# Shaping a minibinder against a DUF3718 domain-containing protein

The binder covers a patch of β-strands and neighbouring loops on its target, a DUF3718 domain-containing protein from Gammaproteobacteria. The strands present aromatic and leucine side chains, while the loops offer charged groups and exposed backbone. The binder, 83 residues long, meets this surface with two helices.

Target sequence: MKYLLTAALMAASVSAQAAETIDCGEVALKTVYVQADREDGSFHANKMLLLMGAGKNAACSDITFAYLENNDDAYDSTLSMAISAYMAGKKLRVVVEDAPAQADAKRIAWVNFGIRD

Starting binder: SEAEEELQRLIRFLNGSIDDLRMFLEAAVEEAKDIQKLAEQGKGEEAAEALRRLGRRLIRVVREIMKRIPDKITDIGTFIINN

Predicted starting complex, target first:
């Protein structure tokens, strides 16, 4: 009994520590895709996808895109920042969730602009 | 009919899969152009490794997209037979 409870607590602690983010770095956006709510079975329907170019860290060398679903509460803010970076020719820092890629994409955890002098 | 509706769903699914492949291949072309620039800069070994990584990712993504098609056909075929 006592050892079963101890083992369960240790397993829960390890599981709680497994969720992390991956910093793709300050990337140039080659383009921004906005996929509508398509009912045609498109794999990337209902999300924005950022095509990450120059500046992408080796930690994100296993993916092409960072994405966020259209119904995420941060969607509009994230899209506005991506559009601003793309149109201004400025890099955008992209951080993604540490989860298996889906069709060469990982889910955006957050984005931010680089610090200016 | 129900069979016609299921066949239309299959057609839409195939078109969606085609669109997914087109979008991914468009991105892969852009990455290949960047790899070509590395090679032109005399970074042949770096370009070769980047190309191998791109190739592995391409195979993985195409397999992921294509794997759903036989499953969808089987699901629709089963529905038609049972209804």
């Amino acid at each position: 009994m006592k050892y079963l409870l101890t083992a369960a607590l240790m397993a829960a602690s390890v599981s709680a520590q497994a969720a992390e983010t991956i910093d793709c770095g300050e990337v140039a956006l080659k383009t921004v895709y906005v996929q509508a709510d398509r009912e045609d079975g498109s794999f990337h329907a209902n999300k924005m996808l950022l095509l990450m170019g120059a500046g992408k860290n080796a930690a994100c060398s296993d993916i092409t895109f960072a994405y966020l679903e259209n119904n995420d509460d941060a969607y509009d803010s994230t899209l506005s920042m991506a559009i601003s970076a793309y149109m201004a020719g400025k890099k955008l820092r992209v951080v993604v969730e540490d989860a298996p890629a889906q069709a060469d994409a990982k889910r955006i955890a957050w984005v931010n602009f680089g610090i200016r002098d | 009919s129900e069979a016609e509706e299921e066949l239309q769903r299959l057609i839409r699914f195939l078109n969606g899969s085609i669109d997914d492949l087109r979008m991914f291949l468009e991105a892969a072309v852009e990455e290949a152009k960047d790899i070509q620039k590395l090679a032109e800069q005399g970074k042949g070994e770096e370009a070769a490794e980047a190309l191998r990584r791109l190739g592995r990712r391409l195979i993985r993504v195409v397999r992921e997209i294509m794997k759903r098609i036989p499953d969808k056909i089987t699901d629709i075929g089963t529905f038609i037979i049972n209804n």

All structures and binding outcomes here come from computation, and none has been measured. Each design is made from the running best, initially the starting binder, and compared with it. Residues belong to the binder unless marked as the target's.

## The two helices and the target's loops

Design 1. Are F13→L and D20→G expected to raise or lower affinity?

Prediction: They lower it, so the starting binder stays. On helix 1, F13 only grazes target D40 and G41, whereas D20 hydrogen-bonds to target S42 and the backbone of target F43. Glycine cannot make those side-chain bonds and tends to loosen helices. That makes it the likelier cause, though the variant cannot be placed reliably on the target.

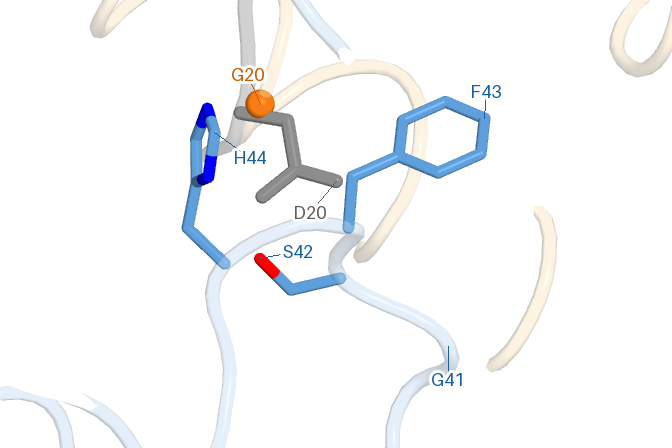
D20→G beside target G41, S42, F43 and H44, with the old side chain gray, the new orange and the target's residues blue. Dashes in these pictures mark polar contacts in a single prediction; some don't hold up in repeat predictions, and the text doesn't count them.

Design 2. Briefly, what do A27→R, E30→R, R57→V and V61→L do to binding?

Prediction: They impair it greatly and are dropped. A27 nestles against target L51 and F65, and E30 pairs with target K30, so arginines could bring both crowding and repulsion. On helix 2, valine cannot keep R57's bonds to target T64 and D104, and leucine adds bulk where V61 meets target D104. The variant's pose is uncertain, leaving these as inferences.

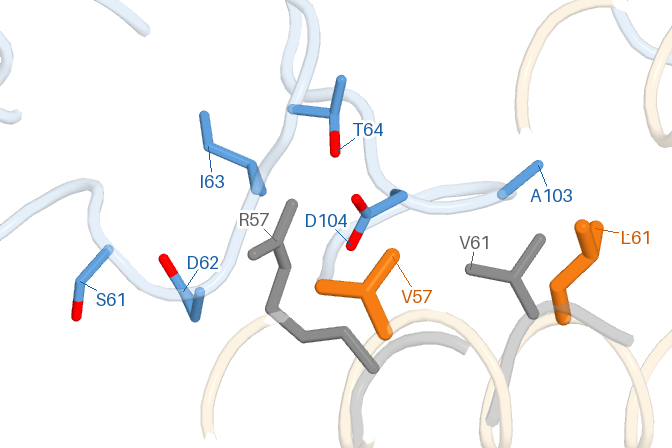
R57→V and V61→L near target D62, T64 and D104, with the variant laid onto the earlier pose.

Design 3. Would R53→K, R57→N, R60→Q and E64→P be worth keeping for binding?

Prediction: No, binding declines sharply. R53 and R60 only skim the target, but R57 hydrogen-bonds to target T64, and E64 to the backbone of target A103. No dependable pose emerges. Losing those bonds is a plausible cause, as is proline distorting helix 2.

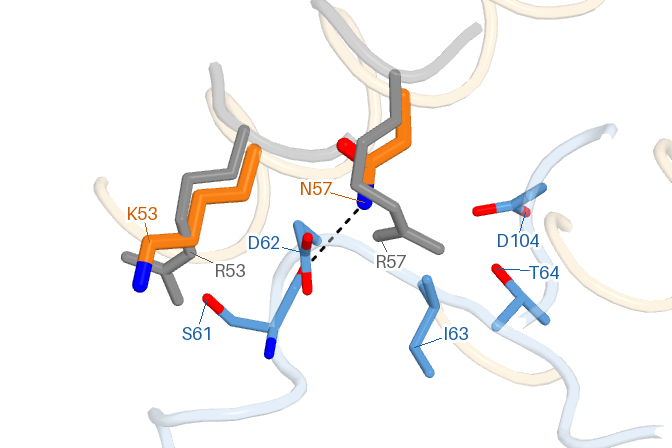
R57→N and R53→K near target S61, D62, T64 and D104.

Design 4. Should F13→N and F24→S enhance or reduce affinity?

Prediction: They enhance it greatly, giving a new running best. Position 13 remains at the fringe of target D40 and G41. F24 merely rests against target D104, while S24 also hydrogen-bonds to it, and a small hydroxyl probably suits that carboxylate better than a nonpolar ring. Elsewhere, G16 gains a backbone hydrogen bond to target D40, and R57 trades its salt bridge with target D104 for a bond to the backbone of target S61. Neither change is tested alone.

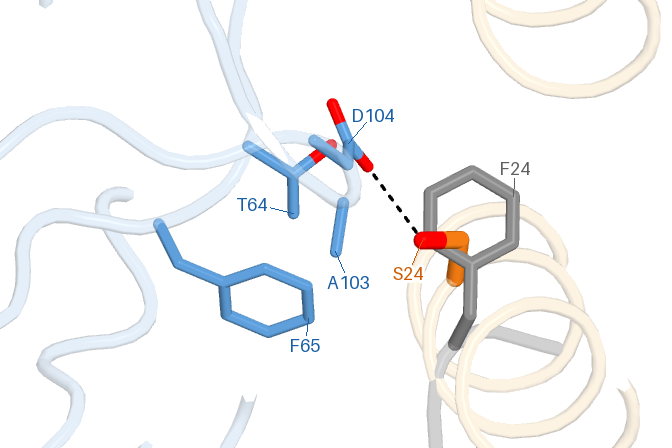
F24→S beside target T64, F65, A103 and D104.

Design 5. In short, how do D20→V and E64→A affect binding?

Prediction: They impair it severely and are discarded. D20 hydrogen-bonds to target S42 and F43, and E64 to the backbone of target A103. Neither nonpolar replacement can do so, which may be why the binder finds no well-defined position.

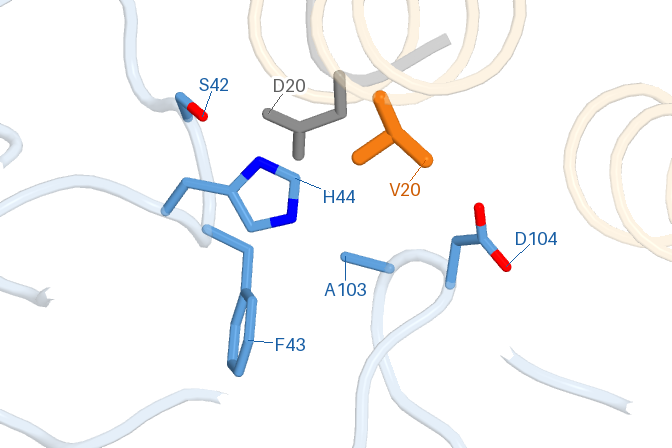
D20→V beside target S42, F43, H44 and A103.

Design 6. If G16→N, D20→R, A27→T and E64→Y were adopted, would binding benefit?

Prediction: No, it falls steeply, and design 4 stands. G16 and A27 are small residues lying close to the target, the first at target D40 and the second at target L51 and F65, so larger ones may crowd. Arginine reverses D20's charge, and tyrosine may forfeit E64's hydrogen bond. Without a trustworthy pose, these explanations remain tentative.

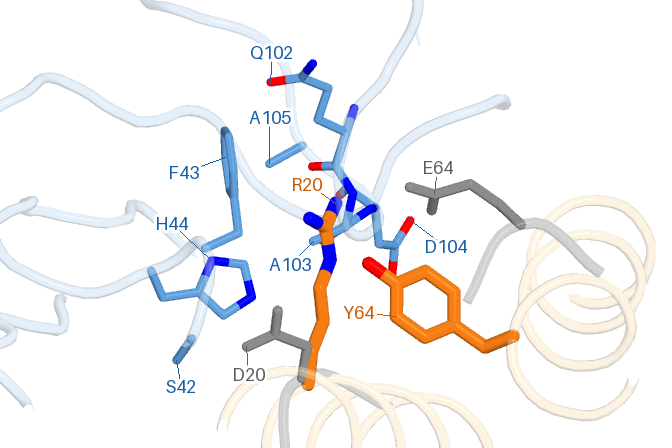
D20→R and E64→Y near target S42, F43, H44, Q102 and A103, with the variant laid onto the earlier pose.

## The strands and their charged edge

Design 7. Are E30→D, R60→E, K67→S and D71→S expected to strengthen or weaken binding?

Prediction: They strengthen it, and all four enter the running best. In design 4, E30 hardly reaches target K30, whereas D30 forms a salt bridge with it. E60 gives up R60's hydrogen bond to the backbone of target D62, and positions 67 and 71 make no lasting contact before or after. I65 now leans on target A103. This comparison cannot assign the gain to one change.

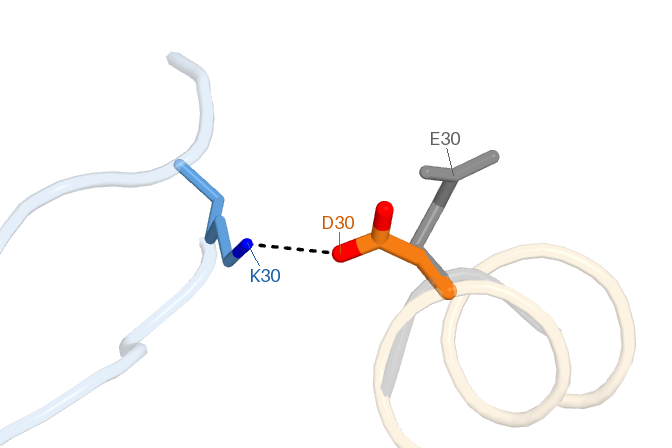
E30→D beside target K30.

Design 8. Briefly, what does D30→E do to binding?

Prediction: It has essentially no effect, so D30 stays. This reversal reduces the salt bridge with target K30 to a glancing contact at little cost. Design 7's gain therefore probably involves its other changes, in a way the contacts do not settle.

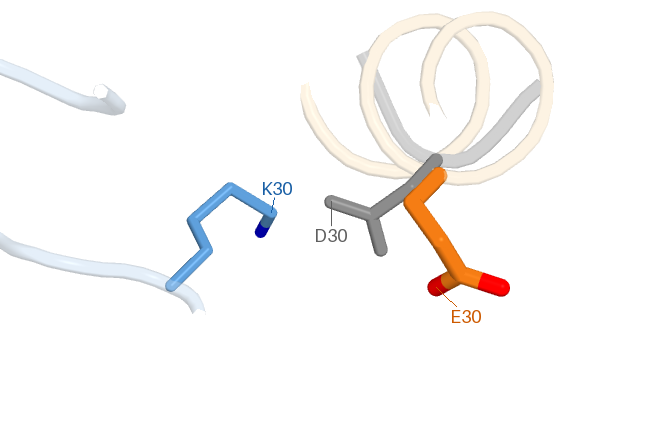
D30→E beside target K30.

Design 9. Would A27→Q and R68→W be worth adopting for binding?

Prediction: No, binding declines. Q27 keeps alanine's contacts with target L51 and F65 and adds target T64. W68 lies against target F43 and A103, which R68 only brushes. However, M23 loses target L49, D20 loses target A103, and D34's salt bridge to target K30 breaks. The added bulk may gain local contact by unseating neighbours.

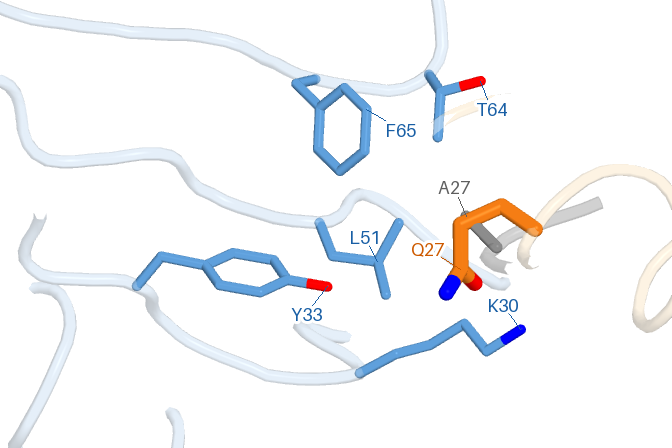
A27→Q among target K30, Y33, L51, T64 and F65.

## Helix 2 and the loops facing it

Design 10. Should R57→D and I65→R raise or lower affinity?

Prediction: They lower it greatly and are not kept. R57 stretches along target D62 and I63, hydrogen-bonding to target T64 and the backbone of target S61. The short D57 scarcely reaches target S61 and may be repelled by nearby acidic residues. Although R65 adds a backbone hydrogen bond to isoleucine's contact with target A103, M23 loses target L49 and A27 loses target F65.

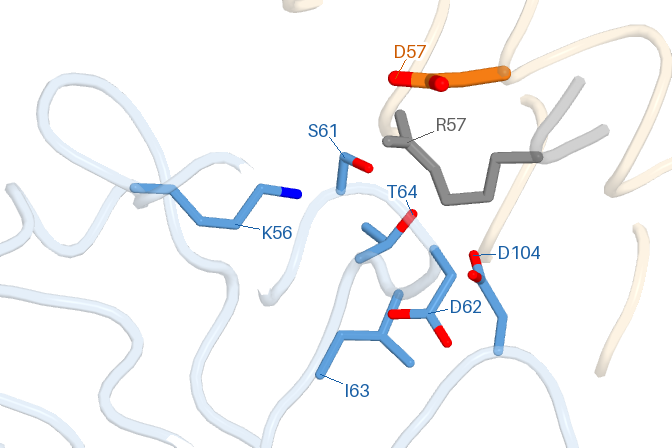
R57→D near target K56, S61, D62, I63, T64 and D104.

Design 11. In short, how does I59→V affect binding?

Prediction: It makes little difference, and design 7 remains the running best. Neither side chain at this helix 2 position holds a contact with the target, which may be why trimming one carbon is tolerated.

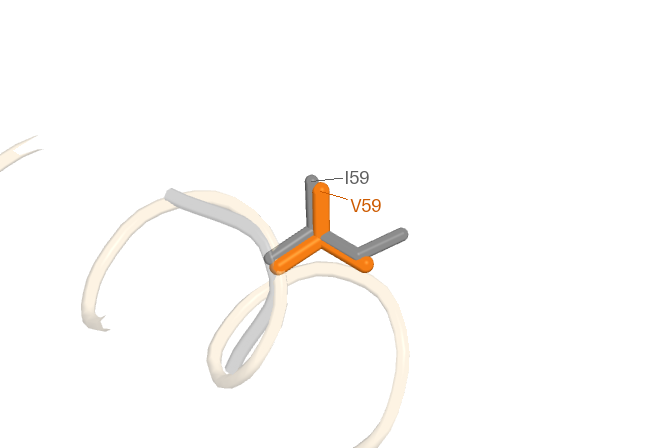
I59→V, with no target residue close enough to draw.

Design 12. If R12→V, R53→K, E64→R and R68→Y were adopted, would they be worth keeping?

Prediction: No, binding drops sharply. V12 preserves R12's contact with target D40, but K53 lets go of target S61, and position 68 remains marginal. R64 loses glutamate's contact with target Q102 and its hydrogen bond to target A103, from which I65 also withdraws. A loosened helix 2 seems to outweigh N13's new contacts with target D40 and G41.

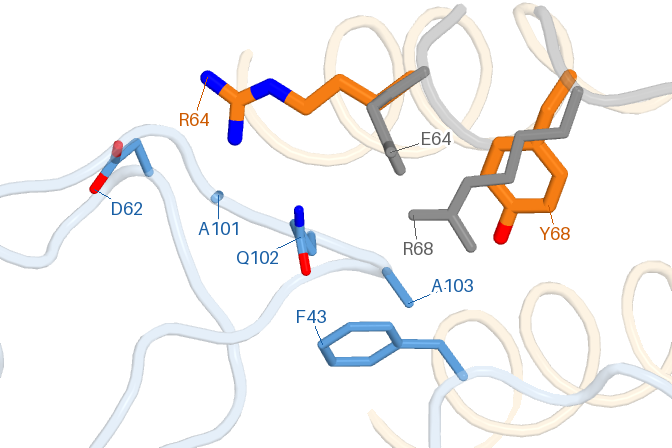
E64→R and R68→Y near target F43, A101, Q102 and A103.

## Around the target's D40–H44 loop

Design 13. Are D20→H and V61→M expected to enhance or reduce affinity?

Prediction: They reduce it greatly and are set aside. H20 touches target F43 and F65 and bonds to the backbone of target A103, but abandons aspartate's hydrogen bonds to target S42 and F43. Position 61 shifts from target D104 to target F43 and A103, while M23 loses target H44 and L49. The new contacts apparently cannot replace the old network.

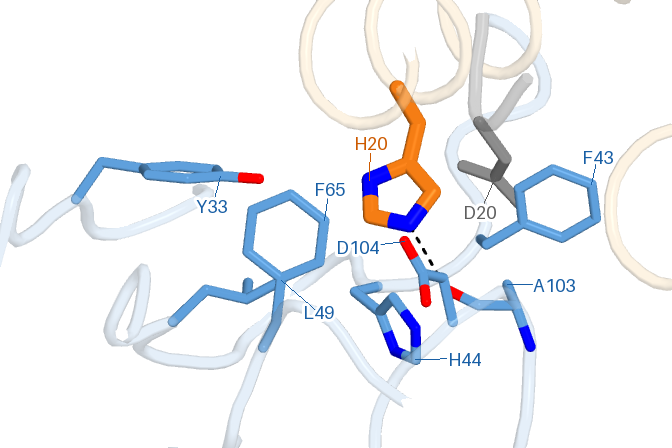
D20→H among target F43, H44, F65 and A103.

Design 14. Briefly, what does P70→I do to binding?

Prediction: It improves it, and this becomes the running best. Neither residue contacts the target steadily, but nearby K72 gains a hydrogen bond to the backbone of target G41. Proline lacks the backbone NH that a helix uses for hydrogen bonding, so replacing it may regularise helix 2 and bring K72 into reach.

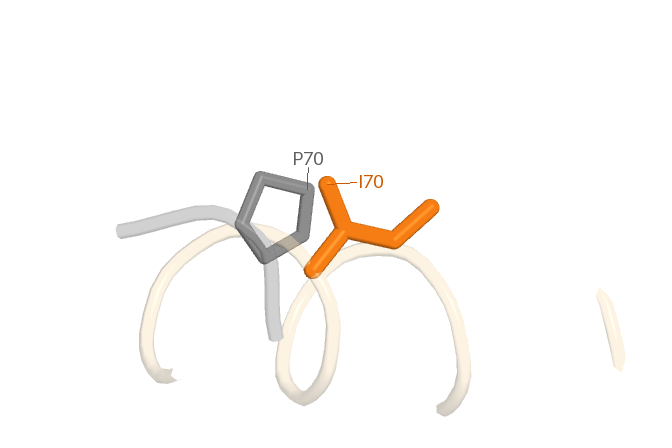
P70→I, with no target residue close enough to draw.

Design 15. Would binding benefit from keeping N13→Q, M23→F, K43→G and A48→E?

Prediction: No, it declines steeply, so design 14 stands. Q13 gains a bond to the backbone of target E39, and F23 meets the same target residues as methionine: Y33, H44, L49 and F65. Position 43, in the connecting loop, and position 48, on helix 2, stay off the interface. The contacts do not explain the loss, though a rigid ring fitting poorly or a destabilised binder might.

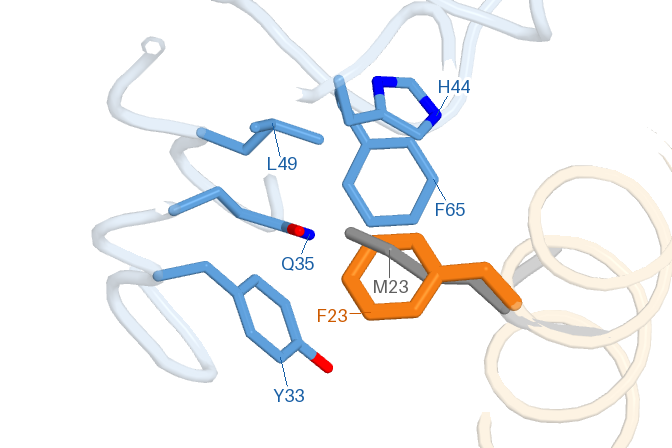
M23→F among target Y33, Q35, H44, L49 and F65.

Design 16. Should N13→K, A32→L, Q41→E and K72→N strengthen or weaken binding?

Prediction: They weaken it and are dropped. K13 sits more firmly against target G41 than N13 does, while positions 32 and 41 on helix 1 make no stable contact. N72 loses lysine's bond to target G41, and G16's backbone bond to target D40 also disappears. A weaker hold on this loop is a plausible cause.

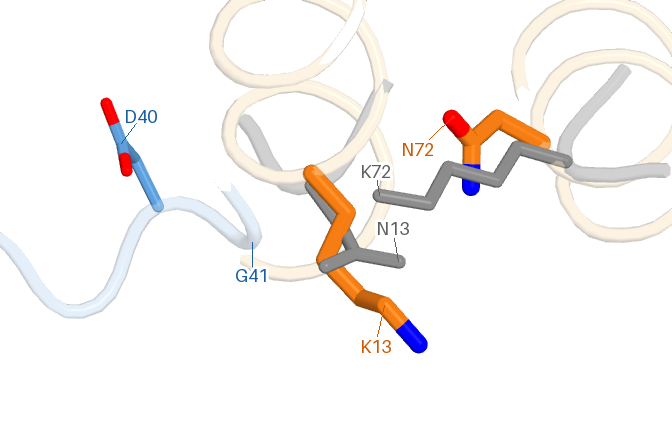
N13→K and K72→N beside target D40 and G41.

Design 17. In short, how do I65→V and K72→R affect binding?

Prediction: They impair it and are not carried forward. The shorter V65 only grazes target A103, where isoleucine rests, and R72 keeps the charge but loses the hydrogen bond to target G41. A new bond from R12 to the backbone of target E39 apparently does not compensate. Even conservative changes can alter reach and geometry.

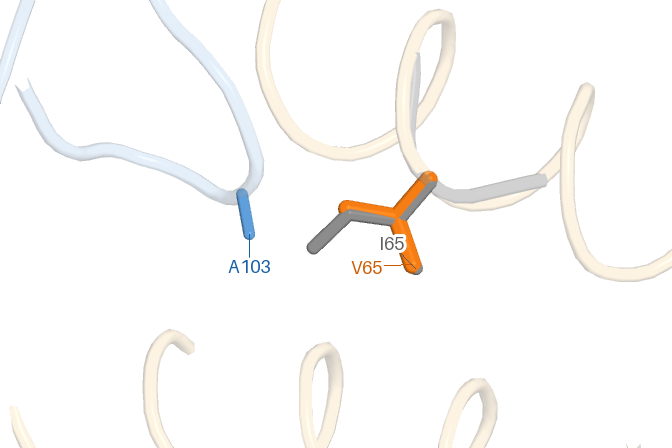
I65→V beside target A103.

## The whole interface

Design 14 is the overall best, with a confidently modelled interface and far better predicted binding than the start. It carries F13→N, F24→S, E30→D, R60→E, K67→S, P70→I and D71→S.

Final binder: SEAEEELQRLIRNLNGSIDDLRMSLEAAVDEAKDIQKLAEQGKGEEAAEALRRLGRRLIEVVREIMSRIISKITDIGTFIINN

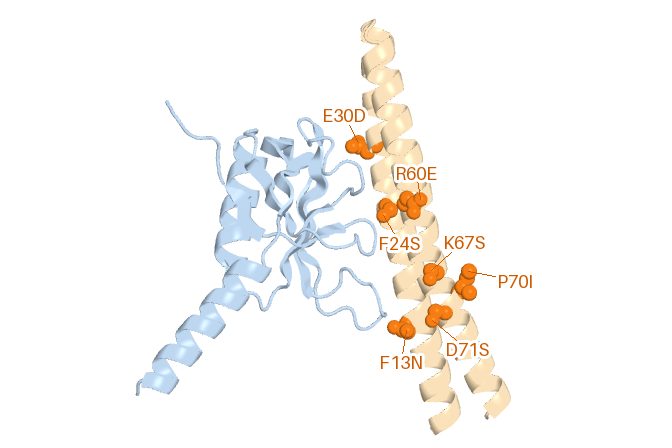
The final complex, with the target pale blue, the binder pale orange and side chains that differ from the start as orange spheres.

On helix 1, the predictions favor compact partners for the target's loops: G16 against target D40, aspartate at 20 bonding to target S42 and F43, and a small hydroxyl at 24 for target D104. Over the hydrophobic strands, they favor flexible M23 and small A27. Acidic residues at 30 and 34 face target K30, with aspartate and glutamate about equal at 30.

On helix 2, they favor a long arginine at 57 along target S61–T64, compact V61 at target D104, E64 and I65 at target A103, and lysine at 72 for target G41. Isoleucine in place of proline at 70 is the only gain traced to a single change.

The predictions argue against replacing D20, R57 or E64, enlarging positions 23, 27 or 61, and placing proline in helix 2. Most of those changes come bundled with others, so the warnings rest on patterns across designs. Extra contact does not appear to help when it displaces the hydrogen bonds and close fit already present.